# Nanobody design against a DUF551 domain-containing protein

Target, a DUF551 domain-containing protein from Gammaproteobacteria: MTTPETIQDIEIYAKNLKLADIRSWLESCFTSVETAQSGKVVHDLILDGNIPLMIVENAVGKAWTSIWFKSPHTPWSDDRECARSLQSFAGCRVRANAAPWSDGEDMDEWWQVTESGEESTVSWPNAG

Starting nanobody, numbered sequentially along the chain: EVQLVESGGGLVQAGGSLRLSCVASGITSSLDLMAWYRQPPGNERDWVATIFGLMPFFADSVKGRFTVSRDNAKNTLYLQMNSLEPEDTATYYCWDPRRKIWGQGTLVTVSS

Predicted starting complex, target first:
Amino acid sequence: MTTPETIQDIEIYAKNLKLADIRSWLESCFTSVETAQSGKVVHDLILDGNIPLMIVENAVGKAWTSIWFKSPHTPWSDDRECARSLQSFAGCRVRANAAPWSDGEDMDEWWQVTESGEESTVSWPNAG
Amino acid sequence: EVQLVESGGGLVQAGGSLRLSCVASGITSSLDLMAWYRQPPGNERDWVATIFGLMPFFADSVKGRFTVSRDNAKNTLYLQMNSLEPEDTATYYCWDPRRKIWGQGTLVTVSS
């Protein structure tokens, strides 16, 4: 029996990126970007009328902003493609989970694209 | 108005396990961003874990021993604590960052 949890949302983490830059990037990728609810550090948006997005500033170690697209209906096929799009737009460091099927042993292993666009696997010990 | 109520604390021997629950009442949306903190006696609250979307994050001191999960149907966040050490003794709180609310706390005492 196939379960819904195999349908992939996209979650990426961007280093030292301001909300205004994230919004500009989203406007380059989607037709509409609407704020549903916004606090000081947690921001809920709706993209193209039907894609919920949650942004949490300072989500990990004060330098990292988490960006969670709560829908599979984004322009990207996986987290890494999404991360590359943001890095290309903003020149920021972006991380995504290295193995979306991993569920225990190597959850601190992440994929990363650097500010200069270099891709690698890194250890993020707090993750997982 | 949303309220968070922790439960499951108690006295446990070192090496033991406890499962804490945080039940959200009055909530109108899912528990898609929640955290656990703890306050050891005489100290400030320390971050323990956060669950963000599908990804949990943990403090170094608990990684590998604690896990976090949620049951949105029951509006409940869980903290499973294994291989407990006396240094884990603290009042444990759940925290809703979006709404900026704390629970009342549940005391965990780990004796050797």

Every structure and outcome here comes from computer prediction rather than measurement.

## The CDR1 and CDR2 side of the interface

Trial 1. Do M55R in the binder's CDR2 and P97F in its CDR3 together damage binding?

Result: They do; predicted binding suffers, and the starting design remains the incumbent, the best so far. M55 rests against target W110, while P97 has no steady partner. The variant cannot be placed reliably on the target, and neither change can be blamed from this trial alone.

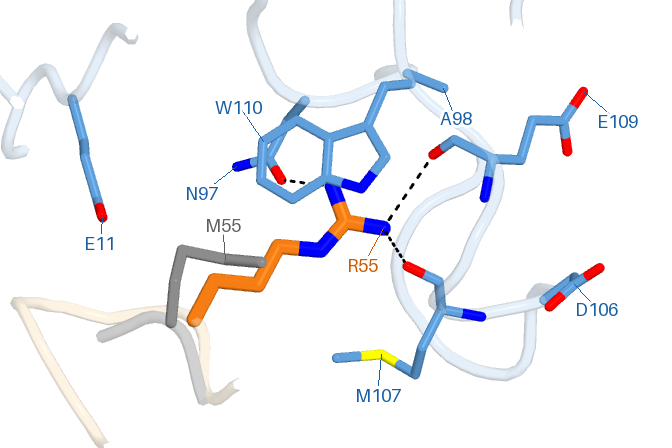
M55R near target E11, N97, M107 and W110, with the old side chain gray, the new one orange and target residues blue. Throughout, dashed lines are the polar contacts of just the one model drawn; the description keeps to bonds found in a majority of the models.

Trial 2. Do L33T and L54Y leave binding intact?

Result: No, they impair predicted binding. Binder L33 lies on a hydrophobic patch of target V42, M54 and V56, and the backbone of binder L54 hydrogen-bonds to target E11. No dependable pose emerges. Threonine may cover the patch poorly, or tyrosine may be hard to accommodate.

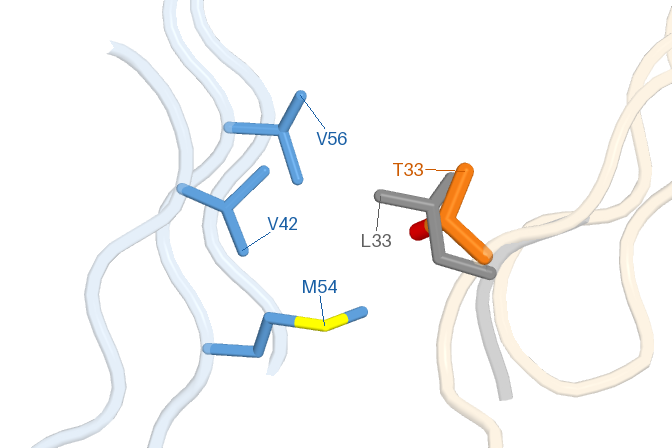
L33T overlaid on the incumbent's pose, with target V42, M54 and V56.

Trial 3. How does L33R affect this binder compared with the incumbent?

Result: It probably underperforms. Its placement is uncertain, but a charged side chain is a plausible mismatch for the target valines and methionine that leucine covers.

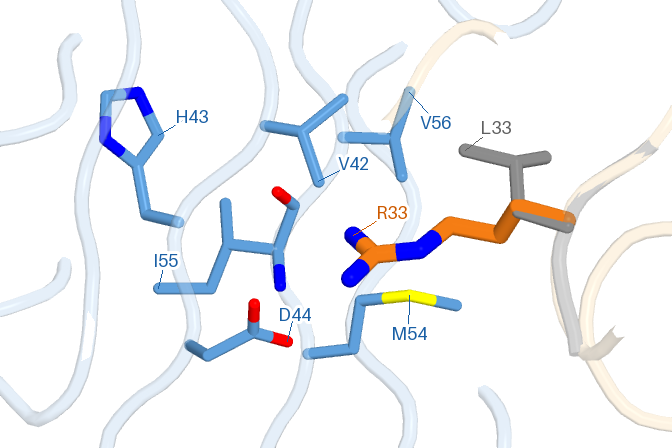
L33R overlaid on the incumbent's pose, with target V42, D44, M54 and V56.

Trial 4. Does G53R damage binding to the target?

Result: It does; modelled binding suffers. G53 only grazes target E11 and W68, and the variant has no trustworthy pose. The loop, as it sits in this design, may leave little room for a long side chain.

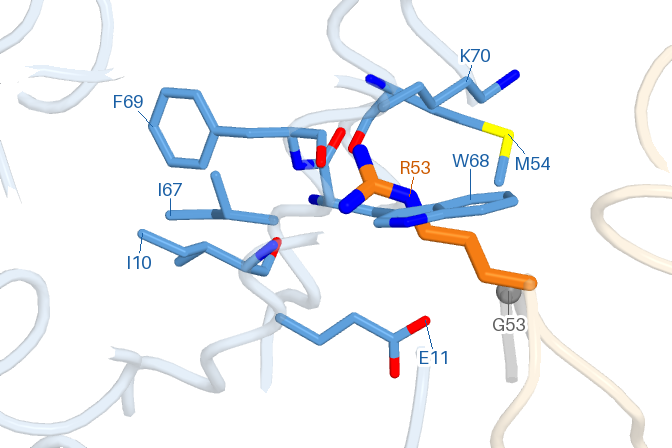
G53R overlaid on the incumbent's pose, with target E11, W68 and K70.

Trial 5. Do L54V and A59L leave binding intact?

Result: No, binding is predicted to weaken. Binder L54 reaches target E11 through its backbone, which valine could also offer, and binder A59 makes no lasting contact. With the variant's position unresolved, the contacts do not explain the loss.

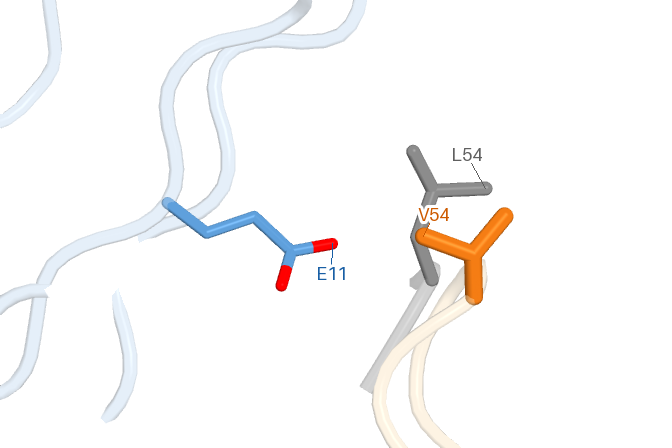
L54V overlaid on the incumbent's pose, with target E11.

Trial 6. How does M55R alone compare with the incumbent?

Result: It probably does worse. No reliable pose replaces the one in which methionine lies against target W110, suggesting that the starting design depends on this nonpolar contact. M55R could therefore account for the loss in trial 1.

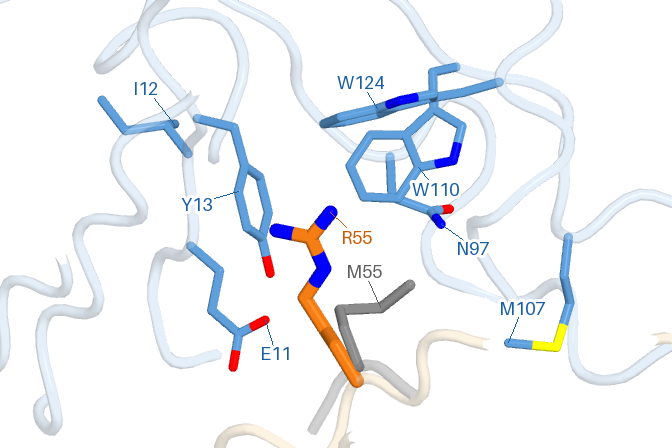
M55R overlaid on the incumbent's pose, with target E11, Y13, W110 and W124.

Trial 7. Do D32W and F58S damage binding?

Result: They do; computed binding declines. D32 forms a salt bridge with target K70 and touches target M54 and W68. F58 lies against target G128 and hydrogen-bonds through its backbone to target N126. The new contacts are uncertain, and losing either the charge or the phenyl ring could matter.

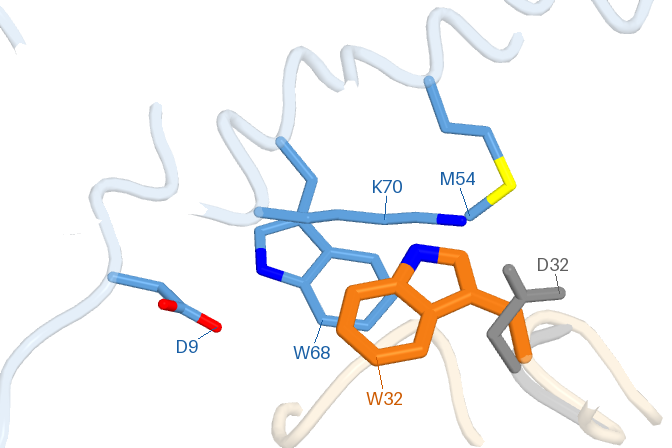
D32W overlaid on the incumbent's pose, with target M54, W68 and K70.

Trial 8. Does P56T leave binding intact?

Result: No, it impairs predicted binding. P56 sits against target M107 and G128, with a backbone hydrogen bond to the latter. The variant finds no convincing pose, so proline's rigid ring may support this particular arrangement at the target's C-terminus.

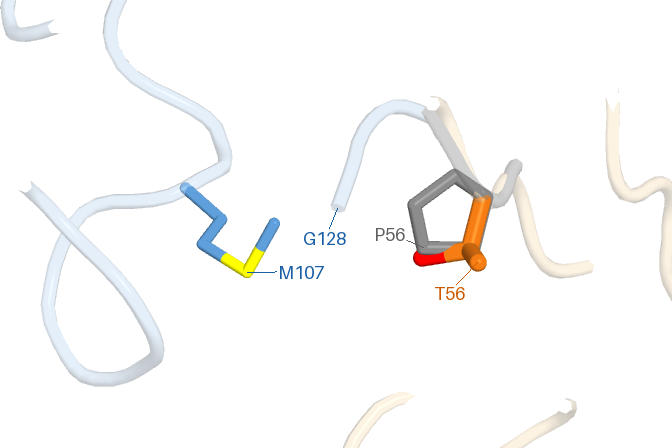
P56T overlaid on the incumbent's pose, with target M107 and G128.

Trial 9. How does D32S fare against the incumbent?

Result: It probably falls short, so the starting design still stands. The variant's placement is unclear, but serine cannot keep the salt bridge to target K70, which may help anchor the starting pose.

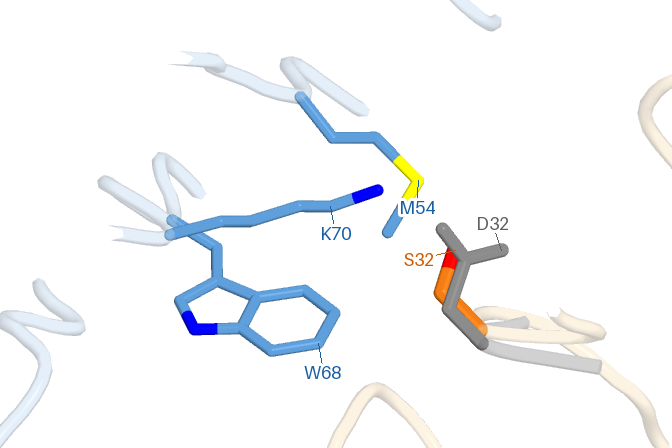
D32S overlaid on the incumbent's pose, with target M54, W68 and K70.

## CDR3 and the target loops

Trial 10. Do P97F and K100D damage binding?

Result: They don't; predicted binding improves greatly, and both enter the incumbent. Neither old residue has a steady partner. Now F97 nestles against target V41, V56, N58 and A59, while D100 forms a salt bridge with target K40, which lysine would tend to repel. Both look useful, though their contributions are not separated here.

The binder also shifts. Its framework W47 meets target V60 and G61, and its T50 hydrogen-bonds to the backbone of target A59. Binder D32 loses target W68 and K70, and binder L33 loses target M54, so earlier lessons may not transfer to this pose.

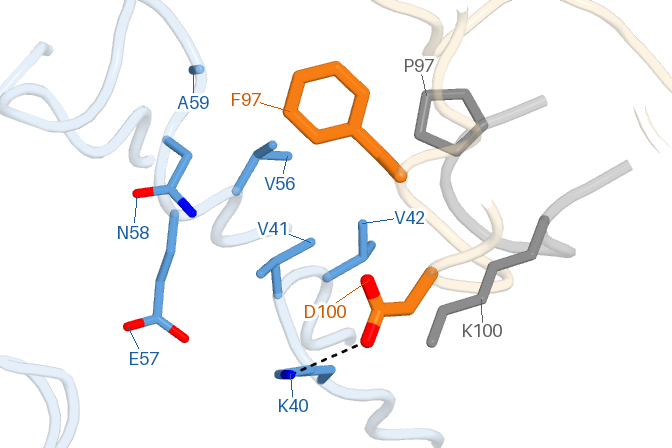
P97F and K100D with target K40, V41, V56, N58 and A59.

## CDR2, target E11 and the target's tail

Trial 11. Does G53R leave binding intact in this incumbent?

Result: Yes, and predicted binding improves, so the change is kept. Glycine has no consistent contact here, whereas arginine forms a salt bridge with target E11 and lies against target W68. The same change hurts in trial 4; the shifted pose presumably gives it room to reach these partners.

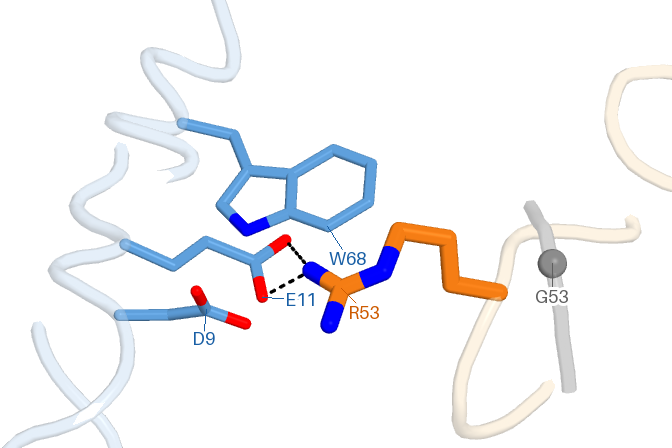
G53R with target D9, E11 and W68.

Trial 12. How does F58R compare with the incumbent?

Result: It probably matches it and is not adopted. Phenylalanine's packing against target A127 gives way to hydrogen bonds with target N126 and the backbone of G128. The bonds to N126 use the binder's backbone and need no arginine as such. Gains and losses may roughly cancel.

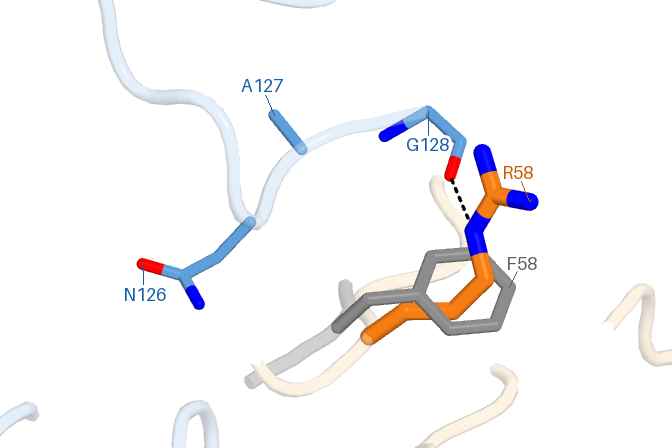
F58R with target N126, A127 and G128.

## The surface around target V41 and V56

Trial 13. Do T50Q and F97G damage binding?

Result: They do; predicted binding suffers badly. Q50 keeps threonine's hydrogen bond to the backbone of target A59 and adds one to that of N58, though the packing on A59 goes. G97 merely brushes target V41 and V42. The missing ring is the likelier cause, but the changes are not tested separately.

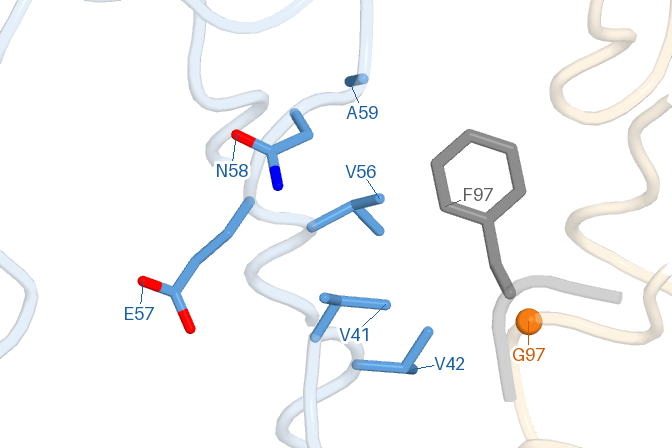
F97G with target V41, V42, V56, N58 and A59.

Trial 14. Does L33I leave binding intact?

Result: Yes, modelled binding is essentially untouched, and leucine stays. Both side chains reach target V56, with isoleucine trading target V42 for M54. Alongside the threonine and arginine variants, this suggests that hydrophobic character matters more than exact shape.

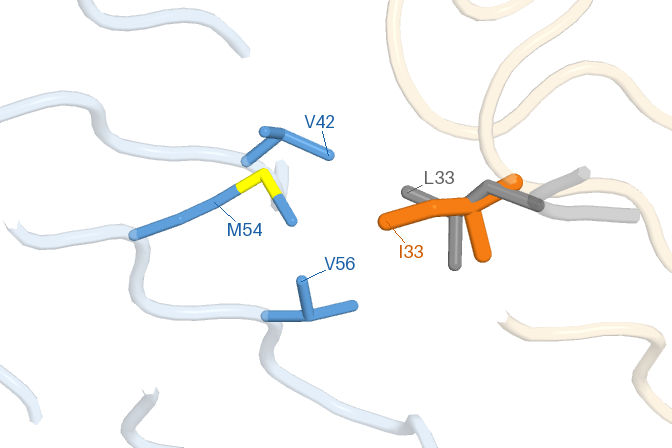
L33I with target V42, M54 and V56.

Trial 15. How does F97Y affect the binder relative to the incumbent?

Result: It probably performs about the same, and F97 stays. Tyrosine retains the packing against target V41, V56 and N58, loses that on A59, and hydrogen-bonds to the backbone of N58. The shared ring appears to do most of the work.

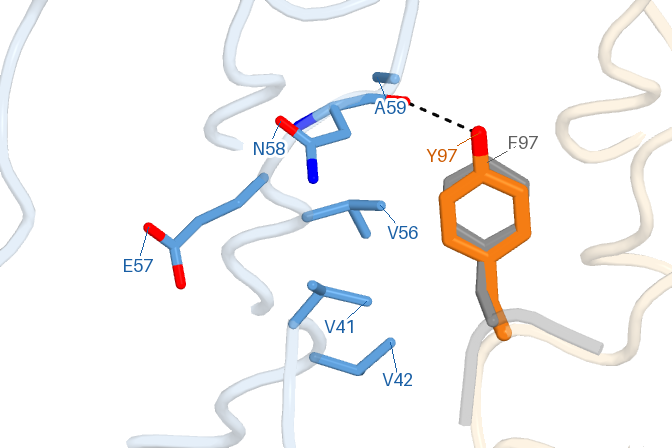
F97Y with target V41, V56, N58 and A59.

Trial 16. Does F97V damage binding?

Result: It does; computed binding falls sharply. Valine only skims target V41, V42 and V56 and no longer reaches N58 or A59. This single change suggests that being hydrophobic is not enough here without the reach and broad face of a ring.

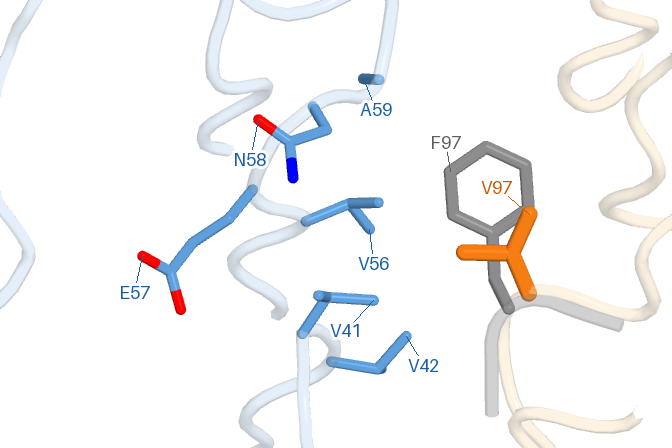
F97V with target V41, V42, V56, N58 and A59.

## Across CDR2 and CDR3

Trial 17. Does P56T leave binding intact in the present incumbent?

Result: Yes, and it improves predicted binding, so it is carried forward. Proline now only grazes target N126 and A127, and threonine scarcely meets target G128, so the contacts do not explain the gain. Unlike in trial 8, proline has little packing to lose.

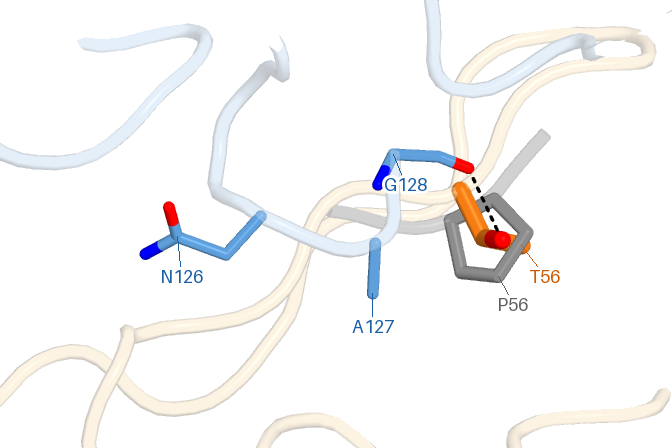
P56T with target N126, A127 and G128.

Trial 18. How does M55R fare against this incumbent?

Result: It probably draws level, and methionine stays. Arginine preserves the contact with target W110, touches target N97 and forms a salt bridge with target E11. The bridge may add little because binder R53 already pairs with E11 in the incumbent. Comparison with trial 6 suggests that tolerance here depends on the rest of the interface.

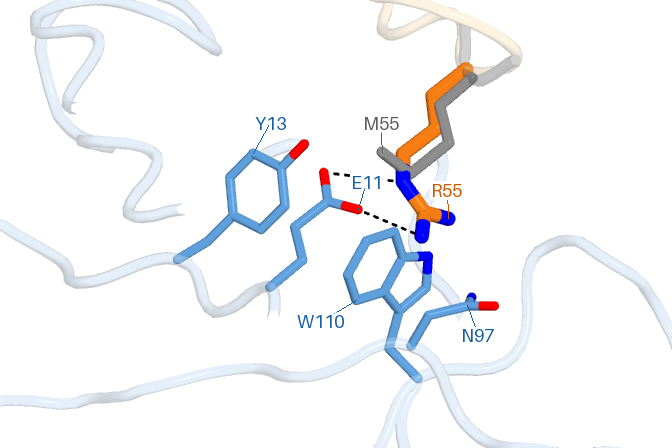
M55R with target E11, Y13, N97 and W110.

Trial 19. Do R53L and F97W damage binding?

Result: They do; predicted binding suffers severely, and neither is kept. The variant has no reliable pose. Leucine cannot replace the salt bridge from R53 to target E11, and tryptophan may be too bulky for the site by target V41 and V56. Either or both could be responsible.

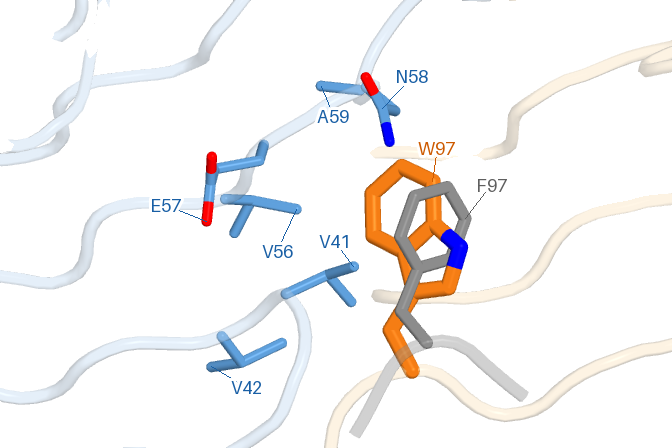
F97W with target V41, V56, N58 and A59.

## The whole interface

The best design carries G53R, P56T, P97F and K100D. It is predicted to bind far better than the start, with a confidently modelled interface.

Final sequence: EVQLVESGGGLVQAGGSLRLSCVASGITSSLDLMAWYRQPPGNERDWVATIFRLMTFFADSVKGRFTVSRDNAKNTLYLQMNSLEPEDTATYYCWDFRRDIWGQGTLVTVSS

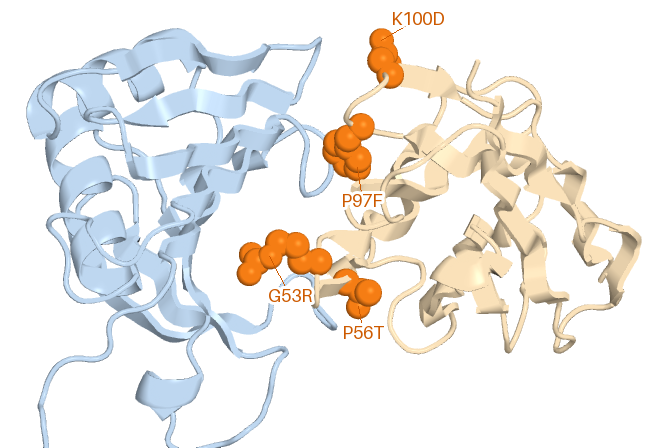
The final complex, with the target pale blue, the binder pale orange and the side chains from G53R, P56T, P97F and K100D as orange spheres.

The predictions favor phenylalanine or tyrosine at binder position 97, against target V41, V56 and N58. They also favor complementary charges: R53 opposite target E11 and, though tested only together with F97, D100 opposite target K40. Leucine or isoleucine suits position 33 beside target V56, and position 55 takes a long side chain against target W110. Threonine is preferred to proline at 56 in the final pose, while 58 accepts phenylalanine or arginine.

Other binder residues support the modelled interface without being tested individually. F57 lies among target Y13, V60, W110 and W124; W47, F52 and W95 meet target V60, M54 and V41 respectively; T50 bonds to the backbone of target A59; and R98 pairs with target D44.

The predictions argue against small side chains at 97, against combining L53 with W97 and, at least in the starting pose, against arginine at 33 or losing the aspartate at 32. They also favor judging positions 53, 55 and 56 afresh whenever the binder shifts on the target.